Designing a minibinder for D,D-heptose 1,7-bisphosphate phosphatase

This site on D,D-heptose 1,7-bisphosphate phosphatase scatters a few nonpolar side chains among many polar and charged ones. A binder must cover the former while compensating the latter for any water it displaces.

Target sequence: MSPKAIFFDRDDTLIKDKNYMYQIKDLEFVHDAIKTLKYLQEANYLLFIVTNQSGIGRGYFTEKDMHNFHQALLTELEKHQINIQEIAFCPHRPEDKCQCRKPSPLLINKLCEKYNIDKSLSYMVGDKKSDIEAGKNAGLKTIQIIDHDLAKLMKQL

Starting binder, 91 residues: SVEGMSMDELERLLAEMMSILKKLQKEVEASGSEEKARLFNRIMRILLLAQRYHPPVYQYGVGREELMRKIAEAVREYDRLVKELIRMLRQ

Predicted complex (target, then binder):
């Protein structure tokens, strides 16, 4: 009926964080990311990415640079039959005090409304406290990633 | 036609299609019918596929013609199956 979903943080959850990365050469998946994402998709979860990208607000790279990076990310996942429904992002610096940066649930809530997501069956997954707070503020279950242990989702879900 | 729509027009169409499904979901749930639920879930997956194709068309520009054709095909199948579901609900 209403779809269930997993909302992922990007950096240090699905791909290794290389500090303000935007170049395709920097794209490196965390160990077991592909296997875990494929497992979850086969379990009928819609897959989303929700990411804070303050490098845009700081002027280190453009929104276009980020979209090109995300196109490479999505293309690589599609080779493995993995489909991300949508990537949502916040371009602001923390000091901008915007409404969309995690731990705000705004991006998660917009995606849930847009795609008719059953929040009670859905999760936010990330490595930072702000990811867990965003998920809780959105009314999702949460799973915190510690030391790139993403593969645990295959046992817990 | 869908291929001739602006990206904003397409976004509004897809949102309207989701709004229709949200209303039908309540009727399907009230019916208690597994057959209606399966048809509803199939329609939802078709709409989600069309919605997935939309952001890449306007953001990346890659494969635009092919993606628009896939969106158009999904919209036509959505229409066909929604009509079928409505007929089943009104028996």
């Amino acid at each position: 009926m209403s779809p269930k979903a997993i909302f992922f943080d990007r950096d240090d959850t699905l791909i290794k964080d290389k500090n303000y990365m935007y170049q395709i050469k920097d794209l490196e998946f965390v160990h077991d990311a592909i296997k875990t994402l494929k497992y979850l998709q086969e379990a009928n979860y819609l897959l989303f990415i929700v990411t804070n990208q303050s490098g845009i607000g700081r002027g280190y790279f453009t929104e276009k640079d980020m979209h090109n990076f995300h196109q490479a990310l999505l293309t690589e996942l599609e080779k493995h039959q993995i489909n991300i429904q949508e990537i949502a992002f916040c371009p602001h610096r923390p000091e901008d005090k915007c409404q969309c940066r995690k731990p705000s649930p705004l991006l998660i809530n917009k995606l849930c409304e847009k795609y008719n997501i059953d929040k009670s069956l859905s999760y936010m997954v990330g490595d930072k406290k702000s990811d867990i707070e965003a998920g809780k503020n959105a009314g999702l279950k949460t799973i915190q990633i510690i030391d790139h242990d993403l593969a645990k989702l295959m046992k817990q879900l | 036609s869908v291929e001739g729509m602006s990206m904003d027009e397409l976004e509004r169409l897809l949102a309207e299609m989701m709004s229709i499904l949200k209303k039908l979901q309540k009727e399907v749930e009230a019916s208690g019918s597994e057959e209606k639920a399966r048809l509803f879930n199939r329609i939802m997956r078709i709409l989600l596929l069309a919605q997935r194709y939309h952001p890449p068309v306007y953001q990346y520009g890659v494969g635009r013609e092919e993606l628009m054709r896939k969106i158009a095909e999904a919209v036509r199948e959505y229409d066909r199956l929604v009509k079928e579901l409505i007929r089943m609900l009104r028996q």

All structures and binding effects described here are computed, and none is measured. Target residues are labelled as such, and all others belong to the binder. Each round alters the baseline, the best design so far.

At the start, binder helix 1 meets the target's amino terminus and target E113, Y115 and N116. Helix 2 runs from target M1 past target Y115 and Q85 to target H67.

Round 1. R45N+R52L changes two helix 2 arginines: R45 has no lasting contact, while R52 lies against target N83 and Q85. As a result, predicted affinity decreases sharply. No reliable binding arrangement emerges. Leucine may suit those target amides poorly, though its effect is not isolated.

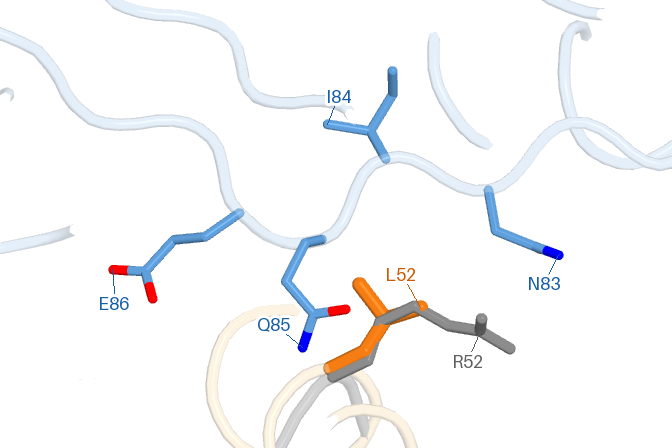
R52L overlaid on the baseline pose near target N83 and Q85, with the old side chain gray, the new one orange and target residues blue. Here and below, any dashes link polar atoms that lie close in one sampled model; the discussion ignores those that don't recur across predictions.

Round 2. M44L+R52Q+Y60H replaces R52 again, along with M44, which grazes target P3 and N116, and Y60, which rests on target H67. These changes on the target: probable severe impairment. The binder cannot be placed with confidence, so the cause remains open.

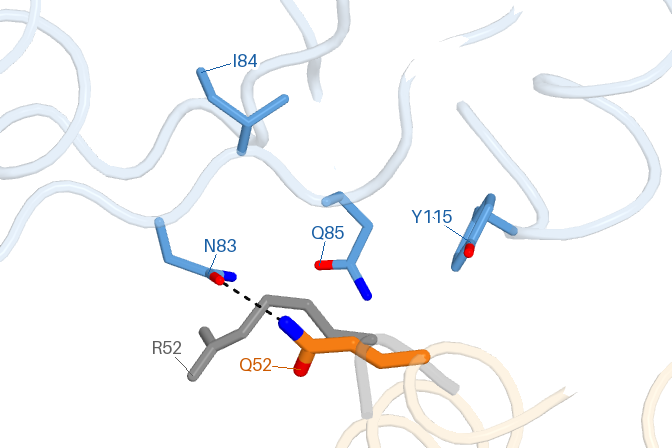
R52Q beside target N83, I84 and Q85.

Round 3. R45E+Q51V reverses the charge at position 45 and replaces Q51, which hydrogen-bonds to the target K114 backbone and leans on target Y115. Predicted affinity stands far below that of the baseline. The complex is uncertain, but valine's side chain cannot make that bond, which may contribute.

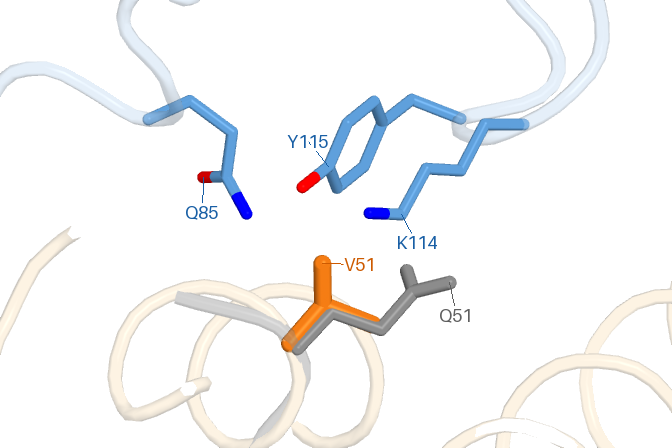
Q51V overlaid on the baseline pose near target K114 and Y115.

Round 4. K22R+E29H+A37V alters K22, the helix 1 salt-bridge partner of target E113, plus E29 and A37, which respectively contact and brush target M1. As a result, modelled affinity falls steeply. No dependable pose remains, so keeping a positive charge at position 22 is apparently not enough in this combination.

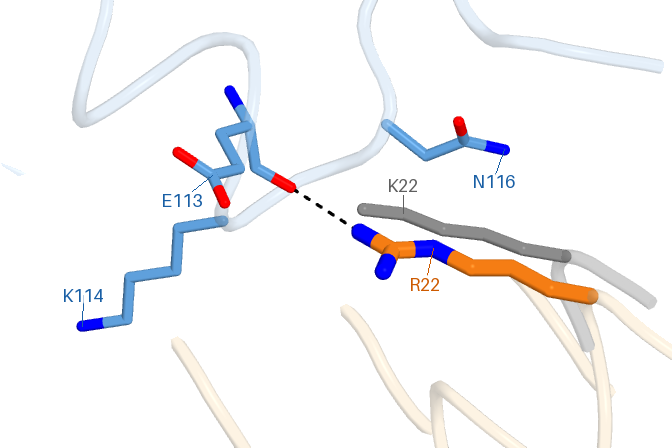
K22R beside target E113, K114 and N116.

Round 5. Q59E+Y60E places two acids at the end of helix 2, where Q59 skims target H67 and Y60 lies against it. The pair on the target: probable heavy impairment. The geometry is unresolved. Losing a ring and having to desolvate adjacent charges are both plausible costs.

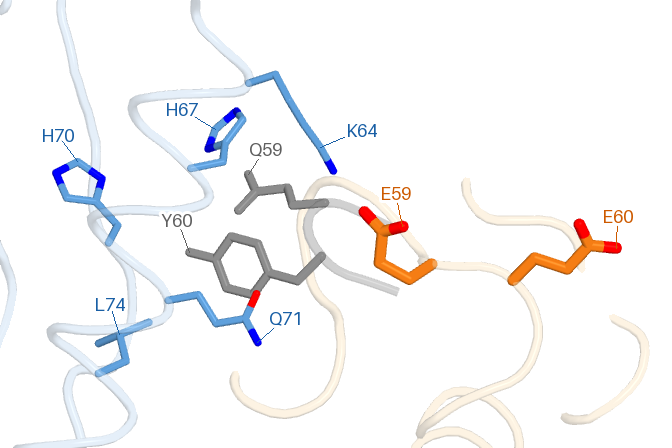
Q59E+Y60E overlaid on the baseline pose near target H67, H70 and Q71.

Round 6. E29D+F40V shortens two side chains, one from each helix, that touch target M1. Expected affinity ends up far below the baseline's. There is no trustworthy complex to inspect, but smaller residues may cover the methionine less well.

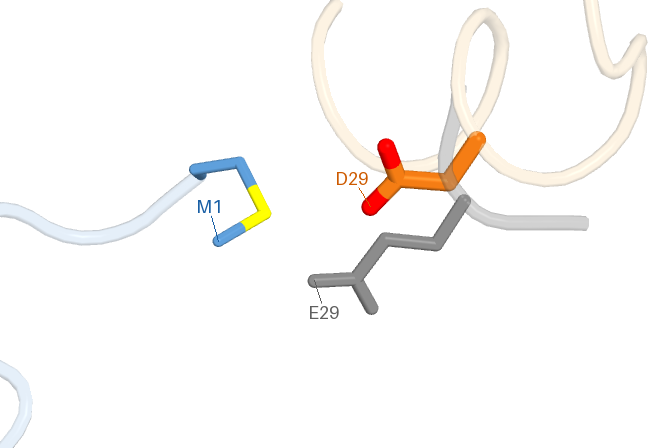
E29D beside target M1.

Round 7. L48N+Q51R changes the middle of helix 2. Both original residues touch target Y115, and L48 also meets target L46 and hydrogen-bonds through its backbone to target Q85. As a result, predicted affinity decreases greatly. No clear pose is found, perhaps because an amide and a charge suit this nonpolar patch poorly.

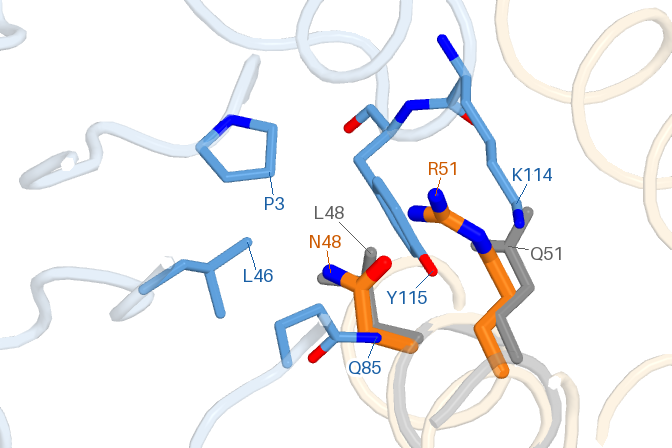
L48N+Q51R overlaid on the baseline pose near target L46, K114 and Y115.

Round 8. N41L+Q51R+Y60H replaces residues that lightly touch target M1, bond to target K114 and rest on target H67, respectively. The trio on the target: probable major impairment. L41 settles against target M1, and R51 keeps the backbone bond but brings its charge close to that of target K114. H60 only grazes target Q71 and T75, and Q25 loses its bond to target S2. Repulsion and lost contacts likely outweigh the added packing.

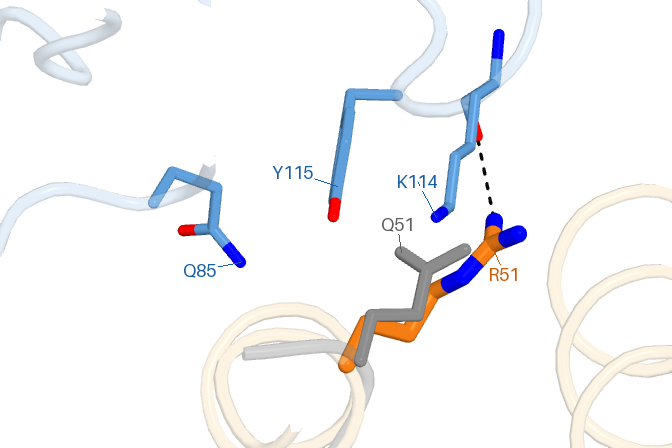
Q51R beside target K114 and Y115.

Round 9. P55V+V57I+Q59Y alters the later part of helix 2, where P55 brushes target E86, V57 has no stable partner and Q59 skims target H67. Predicted affinity stands above that of the baseline, and all three changes carry forward. V55 sits against target E86, I57 remains free, and Y59 lightly touches target H67 and E86. Closer packing at position 55 may help, but the credit cannot be divided.

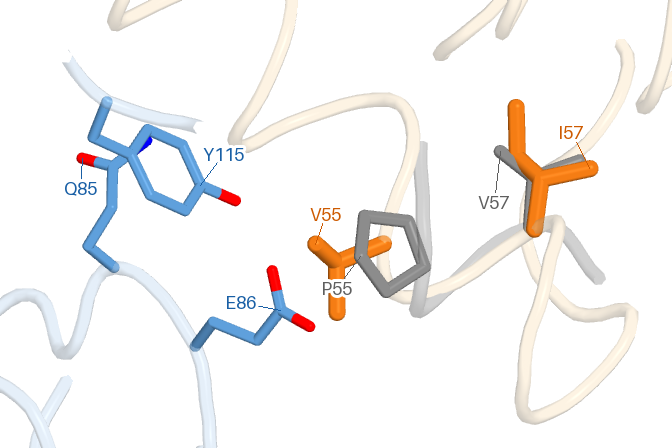
P55V+V57I near target Q85 and E86.

Round 10. M18I+V55A+Y59S trims the new neighbors of target E86 and H67 and replaces M18, which covers target Y115 and N116 from helix 1. As a result, computed affinity drops sharply. A55 keeps its contact, but I18 only brushes target K114, S59 disengages, and K22 loses both links to target E113. I57 gains contacts with target H67, H70 and L74, apparently too little to offset the loosened helix 1.

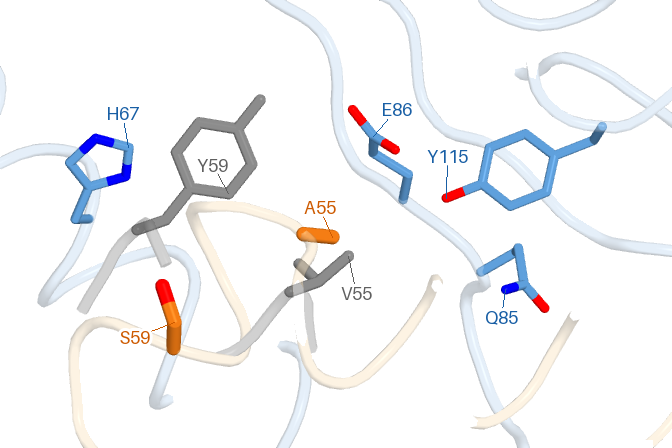
V55A+Y59S near target H67 and E86.

Round 11. N41D+R52K+Y59N changes R52, which lies along target N83 and Q85, and two residues with glancing contacts, N41 at target M1 and Y59 at target H67 and E86. This set on the target: probable severe impairment. The binder's placement is uncertain, and retaining the charge at position 52 does not secure it.

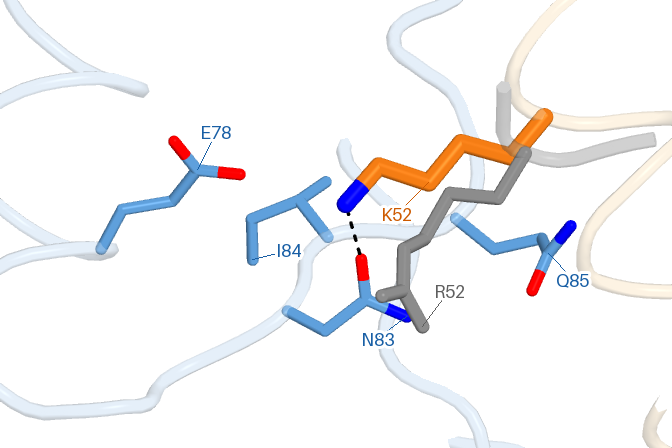
R52K near target E78, N83 and Q85.

Round 12. L48A+Y59F shrinks the leucine on target L46 and Y115 and removes the hydroxyl from the tyrosine near target H67. Modelled affinity lies far below the baseline's. No convincing pose results. Lost leucine packing is a reasonable suspect, although Y59F may also contribute.

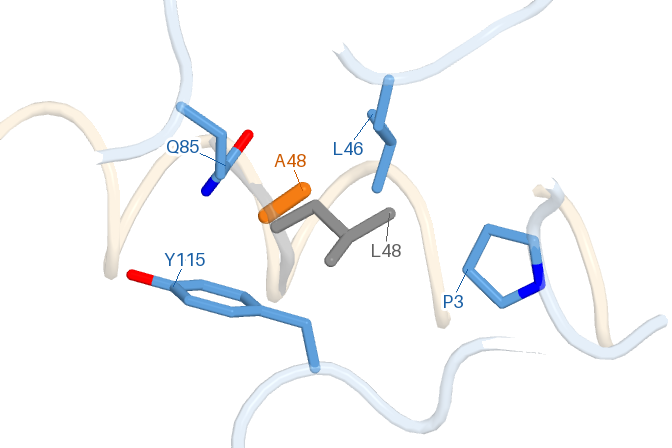
L48A overlaid on the baseline pose near target L46 and Y115.

Round 13. Q25M+F40A replaces two residues flanking target M1, of which Q25 also hydrogen-bonds to target S2 and N116. As a result, predicted affinity decreases. M25 still touches target M1 but makes neither bond, and A40 falls out of contact. Either loss could explain the decline.

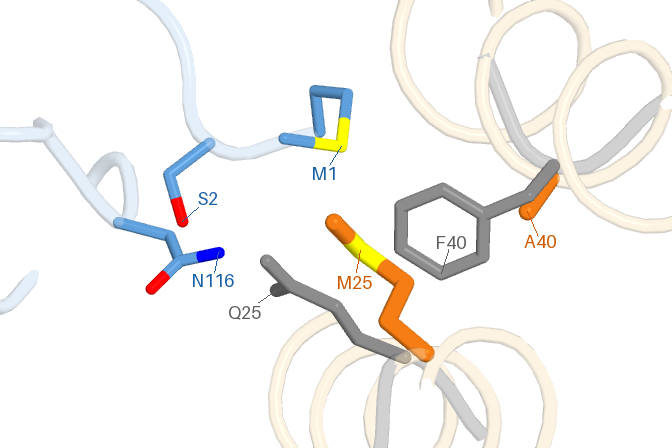
Q25M+F40A beside target M1, S2 and N116.

Round 14. E29A+M44P+R52M changes E29 on target M1, M44 at the fringe of target M1 and N116, and R52 on target N83 and Q85. The combination on the target: probable large impairment. The complex is poorly defined. Proline may distort helix 2, compounding the loss of two contacting side chains.

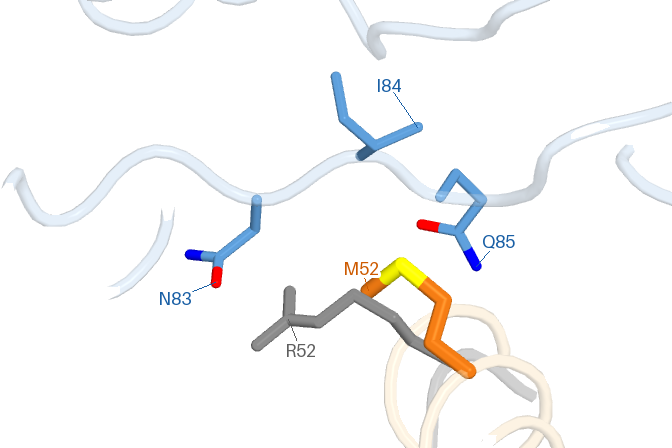
R52M overlaid on the baseline pose near target N83 and Q85.

Round 15. H54Q+P56R replaces two helix 2 residues with no persistent target contact. Predicted affinity stands far above that of the baseline, and both changes carry forward. Q54 stays free, whereas R56 lies on target L74, forms a salt bridge with target E78 and hydrogen-bonds to the target I84 backbone. Elsewhere, E11 pairs with target K114, M44 meets target P3, and R52 bonds to target N83. Arginine's nonpolar stem and charged tip seem well matched to this mixed surface, though Q54 or the removal of proline may also help.

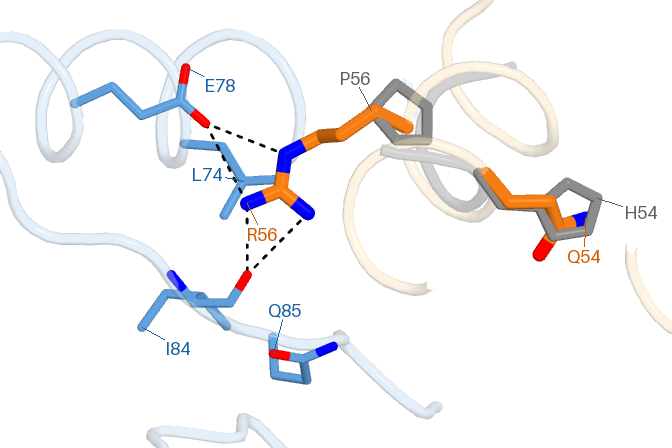
H54Q+P56R near target L74, E78 and I84.

Round 16. S19D+N41S+L48N changes the unengaged S19, N41 at the edge of target M1, and L48 on target L46 and Y115. As a result, expected affinity decreases. D19 finds no partner, while S41 gains a hydrogen bond to the target M1 backbone. N48 retains its backbone bond to target Q85 but loses the nonpolar packing, which probably matters more than the new bond.

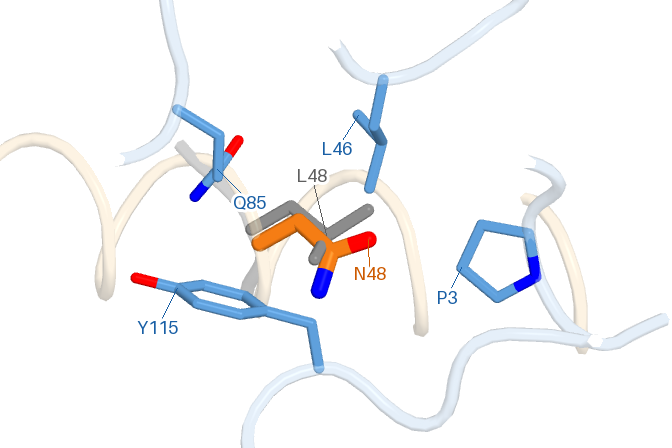
L48N beside target L46, Q85 and Y115.

Round 17. E29Y+Y59L+Y60H replaces E29 on target M1 and two tyrosines that now both rest on target H67, with Y60 also spanning target H70, Q71 and L74. These changes on the target: probable severe impairment. Y29 and L59 keep their partners, but H60 holds only target Q71, with a hydrogen bond. The binder shifts, and the contacts that E11, M44 and R52 gained in round 15 disappear. The broader tyrosine at position 60 may help steady the whole pose.

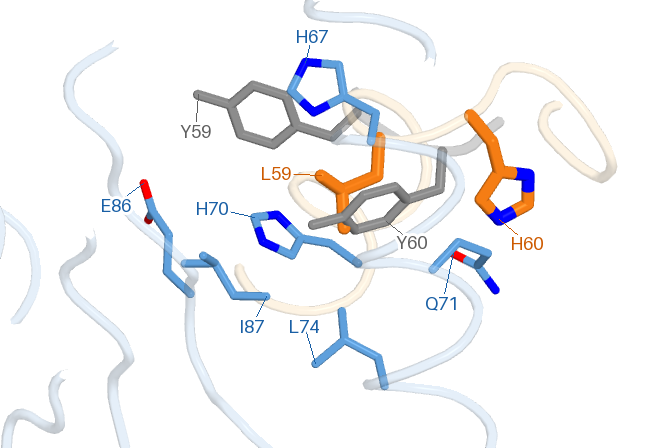
Y59L+Y60H near target H67, H70, Q71 and L74.

Round 18. E29S+R56D+Y59F alters the contacts with target M1 and H67 and replaces the arginine engaging target L74, E78 and I84. Computed affinity stands far below the baseline's. F59 stays on target H67, S29 scarcely reaches target M1, and D56 has no stable contact. A short acid cannot replace a salt bridge to glutamate, which likely accounts for much of the loss.

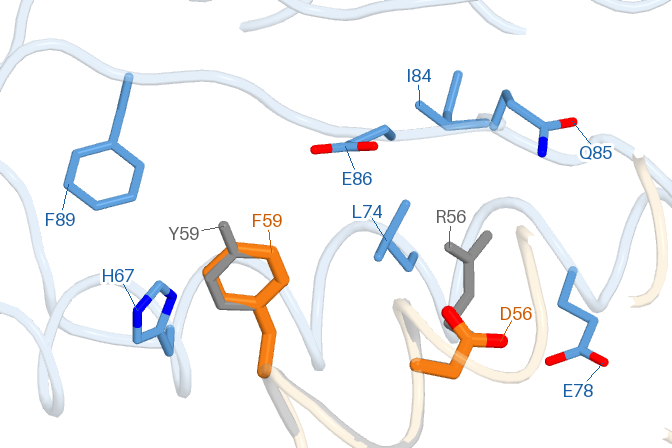
R56D+Y59F near target H67, L74, E78 and I84.

The best design is the round 15 baseline, P55V+V57I+Q59Y together with H54Q+P56R. It is predicted to bind far better than the start, through a confidently modelled interface.

Final sequence: SVEGMSMDELERLLAEMMSILKKLQKEVEASGSEEKARLFNRIMRILLLAQRYQVRIYYYGVGREELMRKIAEAVREYDRLVKELIRMLRQ

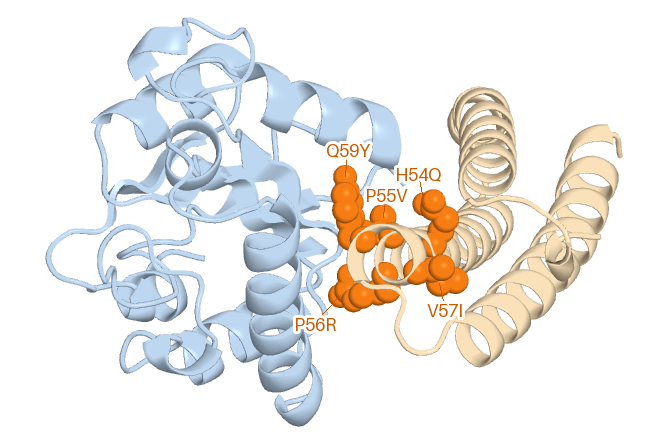
The final complex, with the target pale blue, the binder pale orange and side chains that differ from the start as orange spheres.

Since every round combines changes, preferences at single positions remain inferences. Along helix 2, the predictions favor a nonpolar leucine at 48 against target L46 and Y115, a neutral glutamine at 51, and arginine at 52 beside target N83 and Q85. Farther along, they favor valine at 55 on target E86, a long cation at 56 reaching target E78, and a broad tyrosine at 60 across the target helix from H67 to L74.

On helix 1, they favor M18 on target Y115, complementary charges at E11 and K22 for target K114 and E113, and a hydrogen-bonding Q25 for target S2 and N116. E29 joins F40 of helix 2 in covering target M1. The predictions disfavor shrinking these packing residues, putting a polar side chain at 48, placing like charges beside target K114 or E78, and introducing proline at 44.